Scientist: The target is an HPt domain-containing protein from Bacteroidota, possibly just one domain of it: MKQPIQLDELLERVSGNIEFINLMMDTFYNSCEERLSTMEREFEAHNYDELADRAHQLKGIVGNLSIKEAVGILKKLHEEARLKNDKQIKKLLLKLRQSIDKAHQFYLTDPIFKK

The starting design is a 68-residue minibinder: MKLKKKERRELKREIKRAIGMELIQELWDNNGGKLPTKEQVEEINKEVKRRLKKVLKELGLEDLIDED

Computed backbone of the complex, before any changes:
């Protein structure tokens, strides 16, 4: 995994419109803490079905953003939530935060985004 | 309200950005987070322009509608 955000696919979809990419990134990171905190609360409450559903939804969103590492983590999180594997769910939630934070720092600092 | 030209342009940009963020959120809520098609991106851009025109008219900023 070379880049936290895989831009080739995303740029092709928006026809090179980096402003649209930035809009998607800003939209996600504006709500990101709420999304992650909700998943963590669902885990702590043993609401495994809600957690799995939210992991599936979030997987689609980070896929829109080409954050491929997070897509993989969320696929596994969806699976482990359905199996109620608490130890794996906890590990994956931590990895998820780290992956999303890494992509955030890349977004905030890489000159391709022209901030 | 009497804003200088620079402040009026900055307000337009802020309104446009807020509209865009709302439309992206609706896209994600309605399509399950799937990657947007080129057609969906184009429709979002059109709807941003349409909503921005309405808001600018309501705020008395019609002189900014045709500025990109």
């Amino acid at each position: 995994m070379k880049q936290p955000i895989q831009l080739d696919e995303l740029l092709e979809r928006v026809s090179g419109n980096i402003e649209f990419i930035n809009l998607m990134m800003d939209t996600f990171y504006n709500s990101c803490e709420e999304r992650l905190s909700t998943m963590e609360r669902e885990f702590e409450a043993h609401n495994y079905d809600e957690l799995a559903d939210r992991a599936h939804q979030l997987k689609g969103i980070v896929g829109n953003l080409s954050i491929k590492e997070a897509v993989g983590i969320l696929k596994k999180l969806h699976e482990e939530a359905r199996l109620k594997n608490d130890k794996q769910i906890k590990k994956l939630l931590l990895k998820l935060r780290q992956s999303i934070d890494k992509a955030h720092q890349f977004y905030l600092t890489d000159p391709i985004f022209k901030k | 309200m009497k804003l200088k030209k620079k402040e009026r342009r900055e307000l337009k940009r802020e309104i446009k950005r807020a509209i865009g963020m709302e439309l992206i959120q609706e896209l994600w809520d309605n399509n399950g987070g799937k990657l947007p098609t080129k057609e969906q991106v184009e429709e979002i851009n059109k709807e941003v322009k349409r909503r921005l025109k309405k808001v600018l008219k309501e705020l008395g900023l019609e002189d900014l509608i045709d500025e990109d």

Where do they meet?

Colleague: On a mostly helical face of the target, where Phe20, Leu23, Met24, Phe28, Ile61 and Leu65 form a hydrophobic patch with polar Arg13, Thr27, Arg35 and Asn64 around it. The binder covers it with two helices and the loop between them. All structures and binding effects here are computed predictions, not measurements.

Scientist: The first mutant changes the binder by R17M and Q25D. Arg17 grazes the target's Leu23, and Gln25 hydrogen-bonds to the target's Arg35. What happens?

Colleague: It is a poorer predicted binder, and the model cannot place it reliably. Aspartate might seem a natural partner for arginine, but it is shorter than glutamine and may not reach. Either change could be responsible.

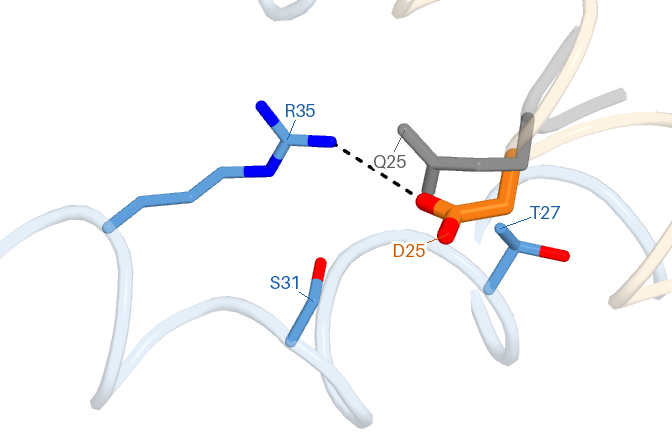
Q25D near the target's Thr27, Ser31 and Arg35, with the old side chain gray, the new one orange and target residues blue. Dashes in these pictures mark polar contacts in a single prediction; some don't hold up in repeat predictions, and the text doesn't count them.

Scientist: What about G20V with Q25M? Gly20 lies just within reach of the target's Leu23, and Gln25 has that bond to Arg35.

Colleague: Predicted binding is greatly reduced, again without a trustworthy structure. Methionine is a poor hydrogen-bond partner for arginine, and valine may crowd the space glycine leaves open. The starting design remains the running best.

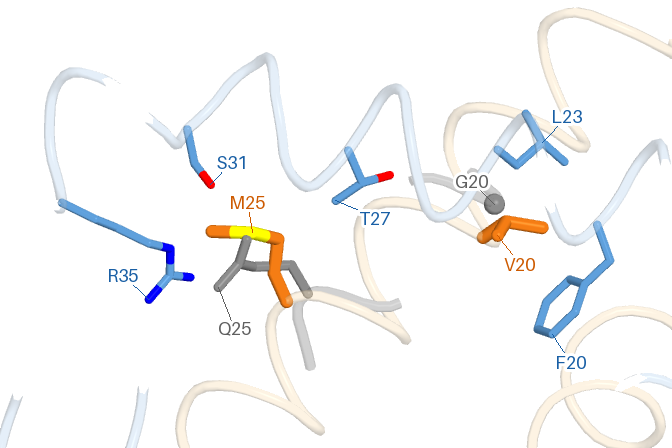
Q25M and G20V with the target's Phe20, Leu23, Thr27 and Arg35.

Scientist: And N45I, in the second helix? Asn45 only brushes the target's Asn17 and Phe20.

Colleague: That is a far better predicted binder and becomes the running best. Ile45 rests against Phe20, probably covering the aromatic ring better than a polar amide can. Elsewhere, the binder's Lys16 gains a salt bridge to the target's Glu19, Arg17 settles against Leu23, and Trp28 gains a hydrogen bond to Asn64, while Lys34 loses its backbone bond there.

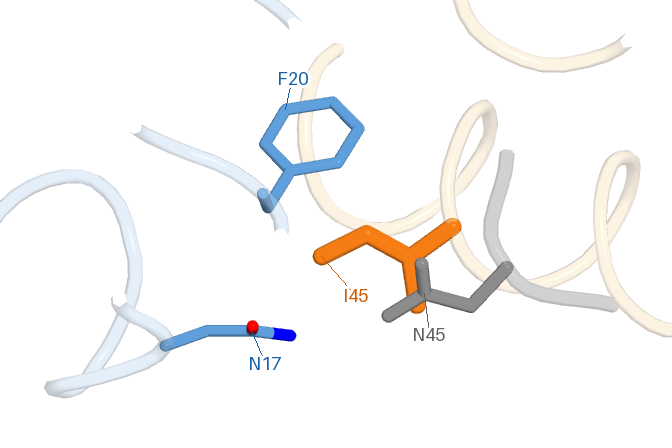
N45I beside the target's Asn17 and Phe20.

Scientist: On that design, take I24V and N31V. Ile24 sits against the target's Phe20, Leu23, Met24 and Thr27, while Asn31 has no lasting contact.

Colleague: It is much less likely to bind, by the model. Val24 keeps the same neighbours and Val31 stays off the target, so their own contacts don't explain it. The binder's Arg17 leaves Leu23 and Trp28 loses its bond to Asn64, which may reflect a shift in fit.

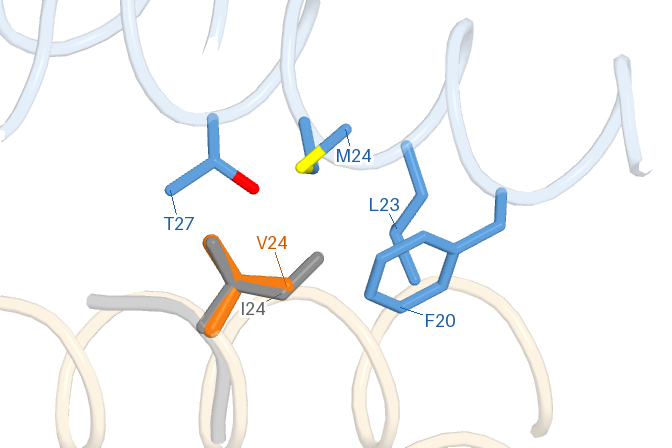
I24V among the target's Phe20, Leu23, Met24 and Thr27.

Scientist: How does M21L fare alone? Met21 lies across the target's Thr27 and Asn30.

Colleague: Predicted binding is sharply reduced, and no dependable complex emerges. Leucine's forked tip may fit badly where a flexible methionine lies, but there are no contacts to confirm that.

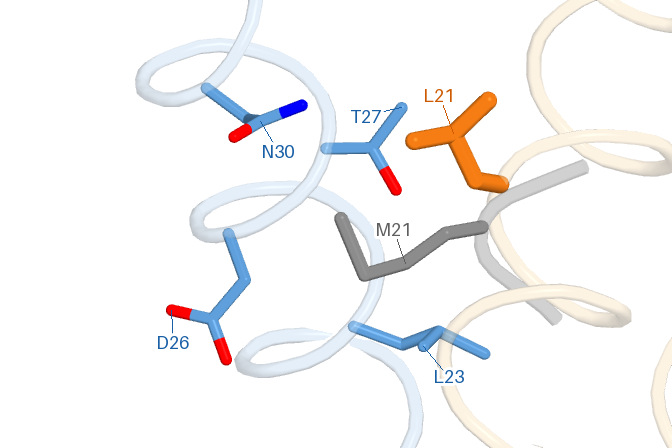
M21L near the target's Leu23, Asp26, Thr27 and Asn30.

Scientist: Now R17Y, I24F, K38D and I45A together. Arg17 touches the target's Leu23 and forms a salt bridge with Asp26. Ile24 sits in the hydrophobic patch, Lys38 hydrogen-bonds to the target's Ser15, and Ile45 covers Phe20.

Colleague: This is a far poorer predicted binder, with an uncertain placement. Tyrosine cannot keep the salt bridge, phenylalanine may be too bulky, aspartate reverses a charge, and alanine probably uncovers Phe20. Their effects can't be separated.

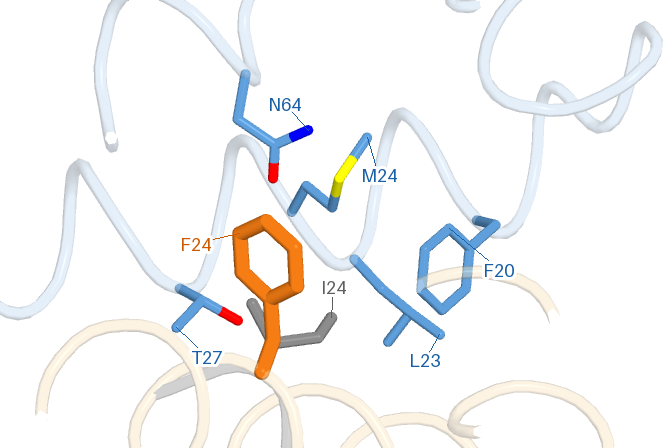
I24F, laid onto the earlier design's pose, among the target's Phe20, Leu23, Met24, Thr27 and Asn64.

Scientist: What if M21S replaces the methionine lying on the target's Thr27 and Asn30?

Colleague: Predicted binding is reduced. Ser21 touches Thr27 and hydrogen-bonds to it, but doesn't reach Asn30. In this setting, the new bond apparently fails to make up for the lost bulk.

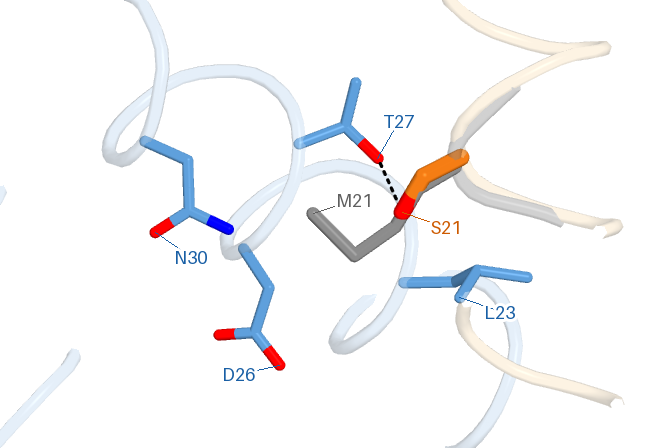
M21S with the target's Leu23, Asp26, Thr27 and Asn30.

Scientist: And M21N, in place of that same methionine?

Colleague: By the model, it is less likely to bind. Asn21 also touches and hydrogen-bonds to Thr27. The binder's loop gains contacts with the target's Asn64 and Arg13, but the links from Arg17 to Leu23, Trp28 to Asn64 and Gly32 to His56 go. A bond to Thr27 again seems insufficient, and the N45I design remains the running best.

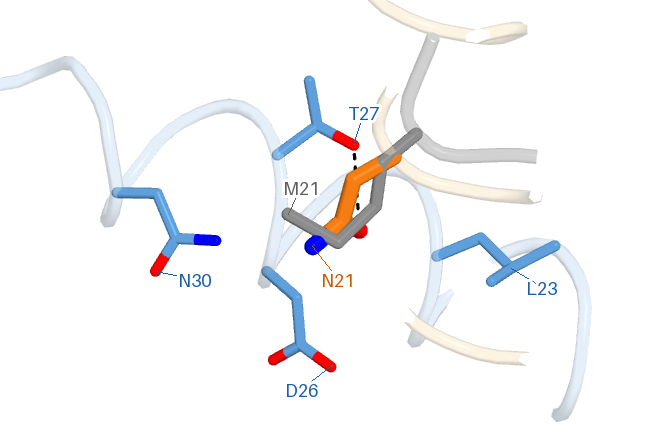
M21N with the target's Leu23, Asp26, Thr27 and Asn30.

Scientist: Consider M21I, G33P, L35R and P36I. Met21 has the contacts we just described. In the loop, Gly33 skims the target's His56, Gln57 and Gly60, Leu35 rests on Gly63 and Asn64, and Pro36 on Asn64.

Colleague: Predicted binding is essentially unchanged, so these changes aren't kept. Ile21 holds Thr27, Pro33 meets His56, and Ile36 touches Asn64 and bonds to it through the backbone. However, the binder's Arg35 lands near the target's like-charged Arg13, and Trp28 loses Leu65 and its bond to Asn64. Gains and losses may cancel.

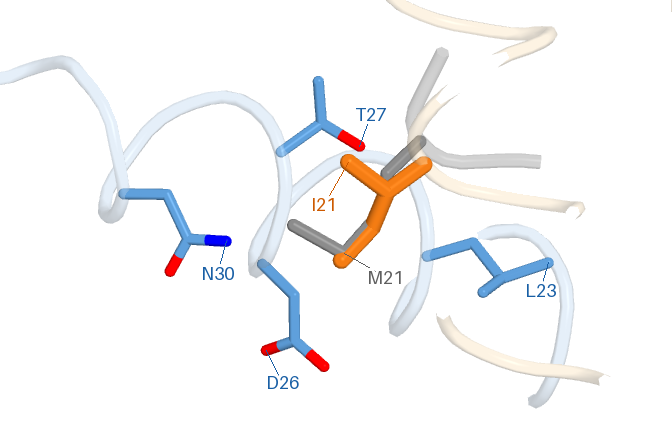
M21I beside the target's Leu23, Asp26, Thr27 and Asn30.

Scientist: What about D29N with E42P? Asp29 forms a salt bridge with the target's Arg35, and Glu42 grazes its Ser15.

Colleague: The mutant is a poorer predicted binder. Neutral Asn29 only brushes the target's Arg35 and Gln57, Pro42 is out of contact, and the binder's Met21 slips from Thr27 to Asp26. The lost salt bridge could be the cause, as could proline disrupting the second helix.

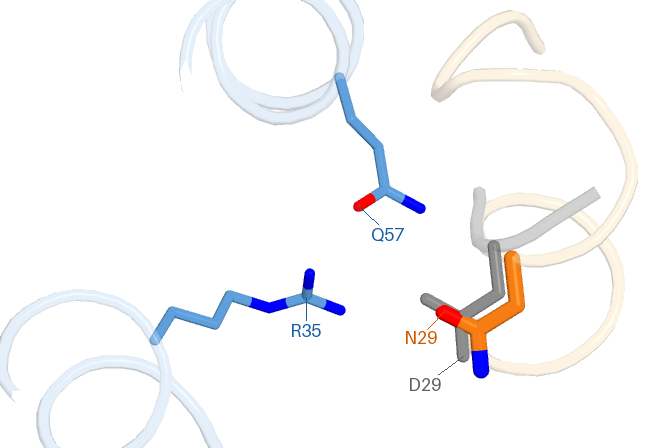
D29N near the target's Arg35 and Gln57.

Scientist: Next come R17H, G20M, P36L and K38A. Arg17 contacts the target's Leu23 and Asp26, Gly20 skims Leu23, Pro36 touches Asn64, and Lys38 bonds to Ser15.

Colleague: It is far less likely to bind, by the model, which finds no convincing arrangement. Both mutants that enlarge the binder's Gly20 fare very badly, hinting at limited room, though neither isolates that change. The arginine and lysine bonds are probably lost too.

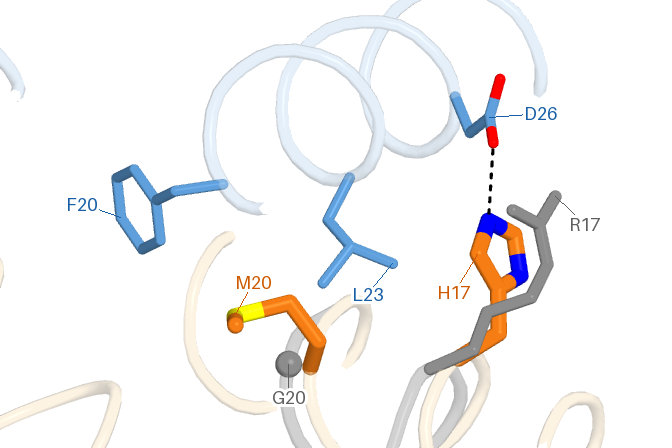
R17H and G20M beside the target's Phe20, Leu23 and Asp26.

Scientist: Then K16G, I24V, K34D and I44V? Lys16 has its salt bridge to the target's Glu19, and Ile24 touches Phe20, Leu23, Met24 and Thr27. Lys34 grazes the target's Gly60, and Ile44 leans on Phe20.

Colleague: Predicted binding is improved, and all four carry forward in the new running best. Gly16 gives up Glu19, Val24 keeps its neighbours except Leu23, Val44 still meets Phe20, and Asp34 skims His56 and Gly60. The binder's Met21 shifts toward Leu23 and Asp26, and Gly33 forms a backbone-to-backbone hydrogen bond with Gly60.

Smaller side chains may let the binder settle differently, though no single change can take the credit. Since I24V appears here too, its earlier showing probably reflects N31V or the surrounding sequence.

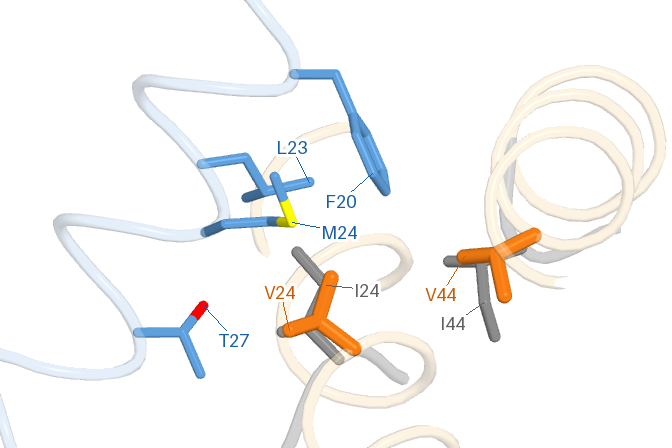
I24V and I44V with the target's Phe20, Leu23, Met24 and Thr27.

Scientist: From there, what do G16Y and M21S do? Gly16 makes no regular contact, and Met21 now touches the target's Leu23, Asp26 and Thr27.

Colleague: They give a better predicted binder, which takes over as the running best. Tyr16 lies against the target's Glu19 and Leu23, and Ser21 keeps Thr27, although the binder's Arg17 loses its salt bridge to Asp26. M21S alone reduced predicted binding earlier, so context seems to matter. Perhaps the tyrosine ring covers the part of Leu23 that methionine vacates.

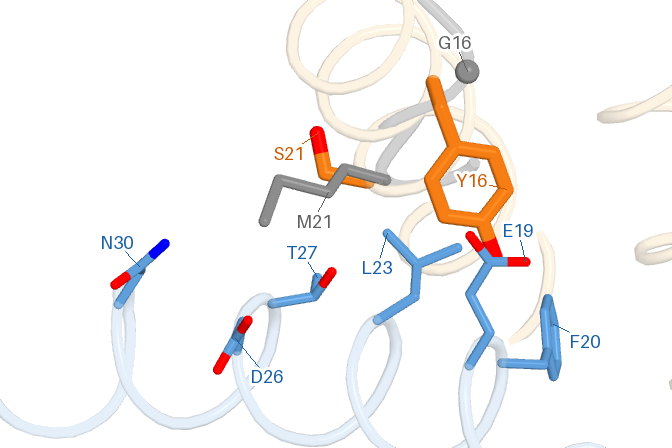
M21S and G16Y with the target's Glu19, Leu23, Asp26 and Thr27.

Scientist: And E42A? Glu42 has just a glancing contact with the target's Ser15.

Colleague: Predicted binding is about the same, and the change isn't kept. Ala42 stays clear of the target, and the binder's Lys38 loses a hydrogen bond to the backbone of Glu12. Neither contact appears essential.

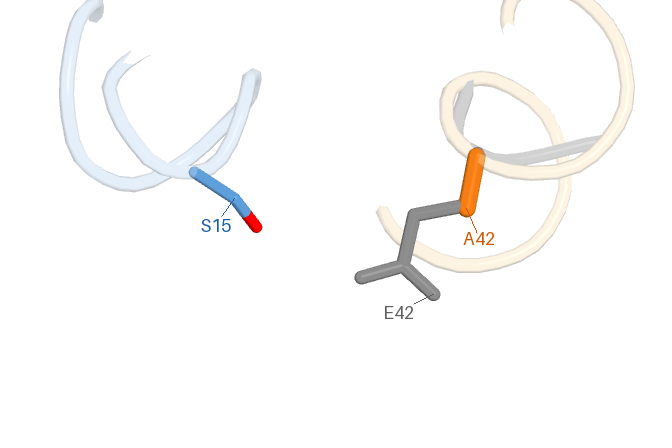
E42A near the target's Ser15.

Scientist: What of K4S? Lys4, near the binder's N-terminus, has no persistent contact with the target.

Colleague: The mutant is about as likely to bind, by the model. Ser4 is likewise away from the interface, which presumably explains it. The running best stands.

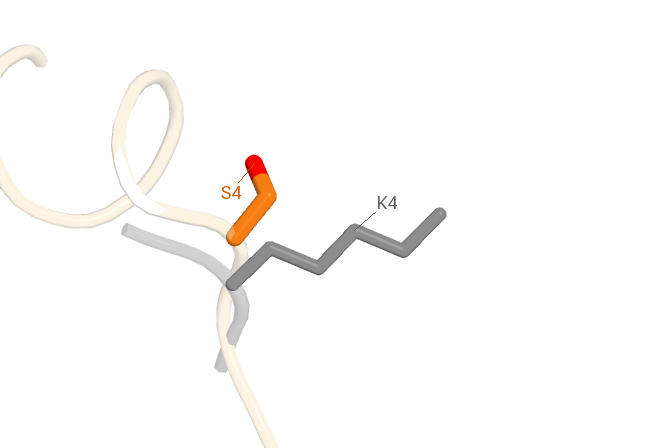
K4S, with no target residue close enough to be drawn.

Scientist: How about K2N with L35V? Lys2 is off the interface, and Leu35 rests on the target's Gly63 and Asn64.

Colleague: Predicted binding is effectively unchanged, so neither is kept. Asn2 remains off the target, and the shorter Val35 retains only Gly63. The binder's Glu42 gains a hydrogen bond to Ser15, while Trp28 and Lys38 lose theirs to Asn64 and Glu12. The loop seems to tolerate a smaller hydrophobic residue.

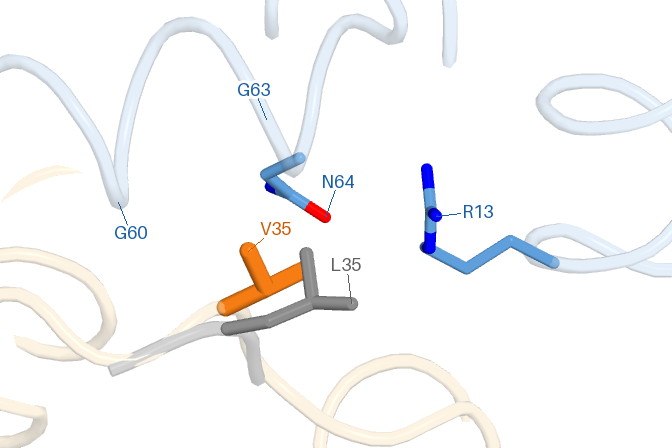
L35V near the target's Arg13, Gly60, Gly63 and Asn64.

Scientist: And I45M, replacing the isoleucine on the target's Phe20?

Colleague: It is a comparable predicted binder, and Ile45 stays. Met45 touches Phe20 and also reaches the target's Val14 and Asn17. Hydrophobic cover for the ring is probably what matters, with the extra reach adding little.

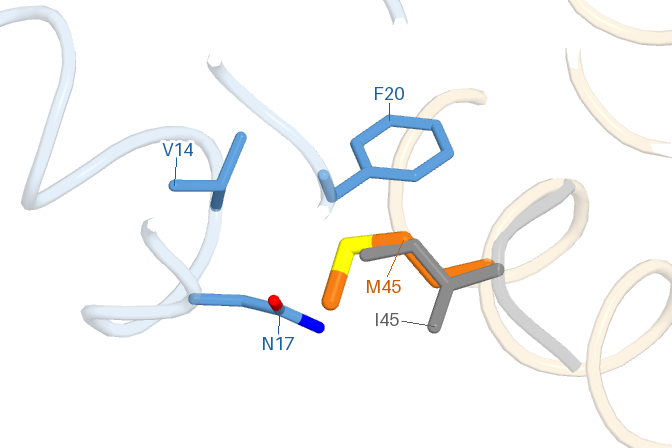
I45M with the target's Val14, Asn17 and Phe20.

Scientist: Take S21K, V24I, L35E and I45N. Ser21 touches the target's Thr27, and Val24 now meets Phe20, Leu23, Met24 and Thr27. Leu35 rests on Gly63 and Asn64, and Ile45 on Phe20.

Colleague: Predicted binding is greatly reduced. Lys21 merely skims Leu23 and Thr27, and Ile24 lacks the Thr27 contact. Glu35 forms a salt bridge with the target's Arg13 but also nears its like-charged Glu9. Asn45 touches Phe20 and hydrogen-bonds to Asn17. Undoing N45I is a plausible cause, given that change's effect alone, but the others may contribute.

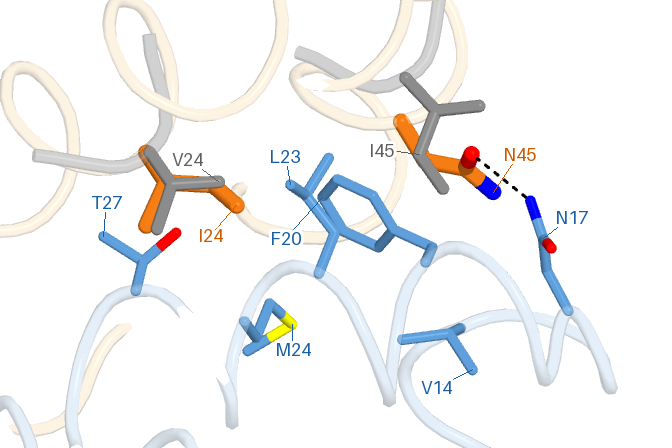
V24I and I45N with the target's Asn17, Phe20, Leu23, Met24 and Thr27.

Scientist: What about Y16K, Q25H, W28Y and G32Q? Tyr16 lies on the target's Glu19 and Leu23, and Gln25 bonds to Arg35. Trp28 touches the target's Met24, Thr27, Phe28 and Ile61 and bonds to Asn64, while Gly32 grazes His56 and Gln57.

Colleague: That mutant is a much poorer predicted binder. Lys16 makes a salt bridge with Glu19 but leaves Leu23, His25 only brushes Thr27 and Arg35, and Gln32 adds no firm contact. Tyr28 touches just Ile61 and Asn64. Losing tryptophan's broad coverage probably hurts, though this mutant doesn't isolate it.

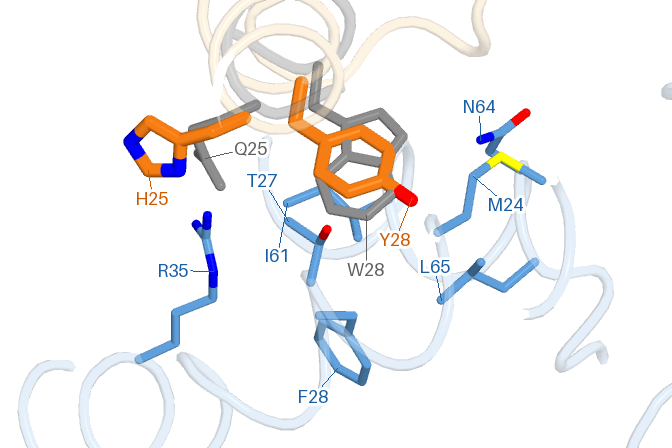
W28Y and Q25H with the target's Met24, Thr27, Phe28, Arg35, Ile61 and Asn64.

Scientist: Which design comes out best overall?

Colleague: The one reached with G16Y and M21S. Relative to the start it carries K16Y, M21S, I24V, K34D, I44V and N45I, and it is a far better predicted binder, with a confidently modelled interface.

Its sequence is: MKLKKKERRELKREIYRAIGSELVQELWDNNGGDLPTKEQVEEVIKEVKRRLKKVLKELGLEDLIDED

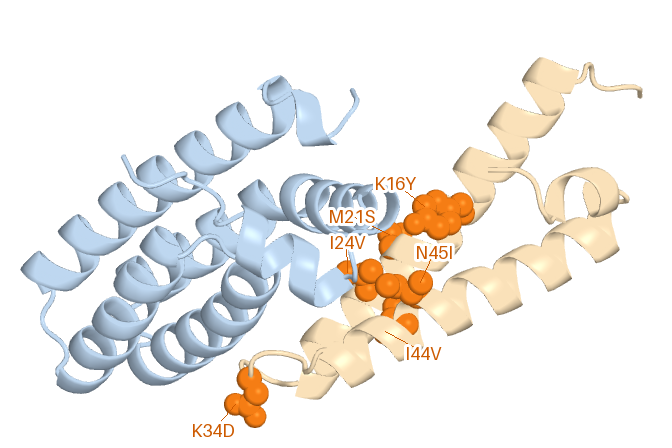
The whole final complex, with the target pale blue, the binder pale orange and side chains that differ from the start as orange spheres.

Scientist: So what does this target want from a binder?

Colleague: The predictions favor hydrophobic cover for the target's Phe20, supplied by the binder's Val24, Val41, Val44 and Ile45. Position 45 has the clearest evidence, with isoleucine well ahead of asparagine and methionine doing about as well. Trp28 spans the target's Met24, Thr27, Phe28 and Ile61, so a large aromatic seems to suit it. Tyr16 covers Leu23, and Ser21 meets Thr27, though serine is supported only in that combination.

Around this core, the favored design hydrogen-bonds to the target's Arg35 through Gln25, to Gly60 through the Gly33 backbone, and to Glu12 through Lys38. The binder's Leu35 and Pro36 lie against Asn64, in a loop that tolerates some variation.

The predictions argue against leucine at binder position 21, at least in the setting tried. More tentatively, since these changes come in groups, they disfavor enlarging Gly20, replacing Gln25 or Trp28, and neutralizing Asp29 or putting proline in the second helix. They also suggest not trading hydrophobic coverage for a new hydrogen bond or salt bridge alone.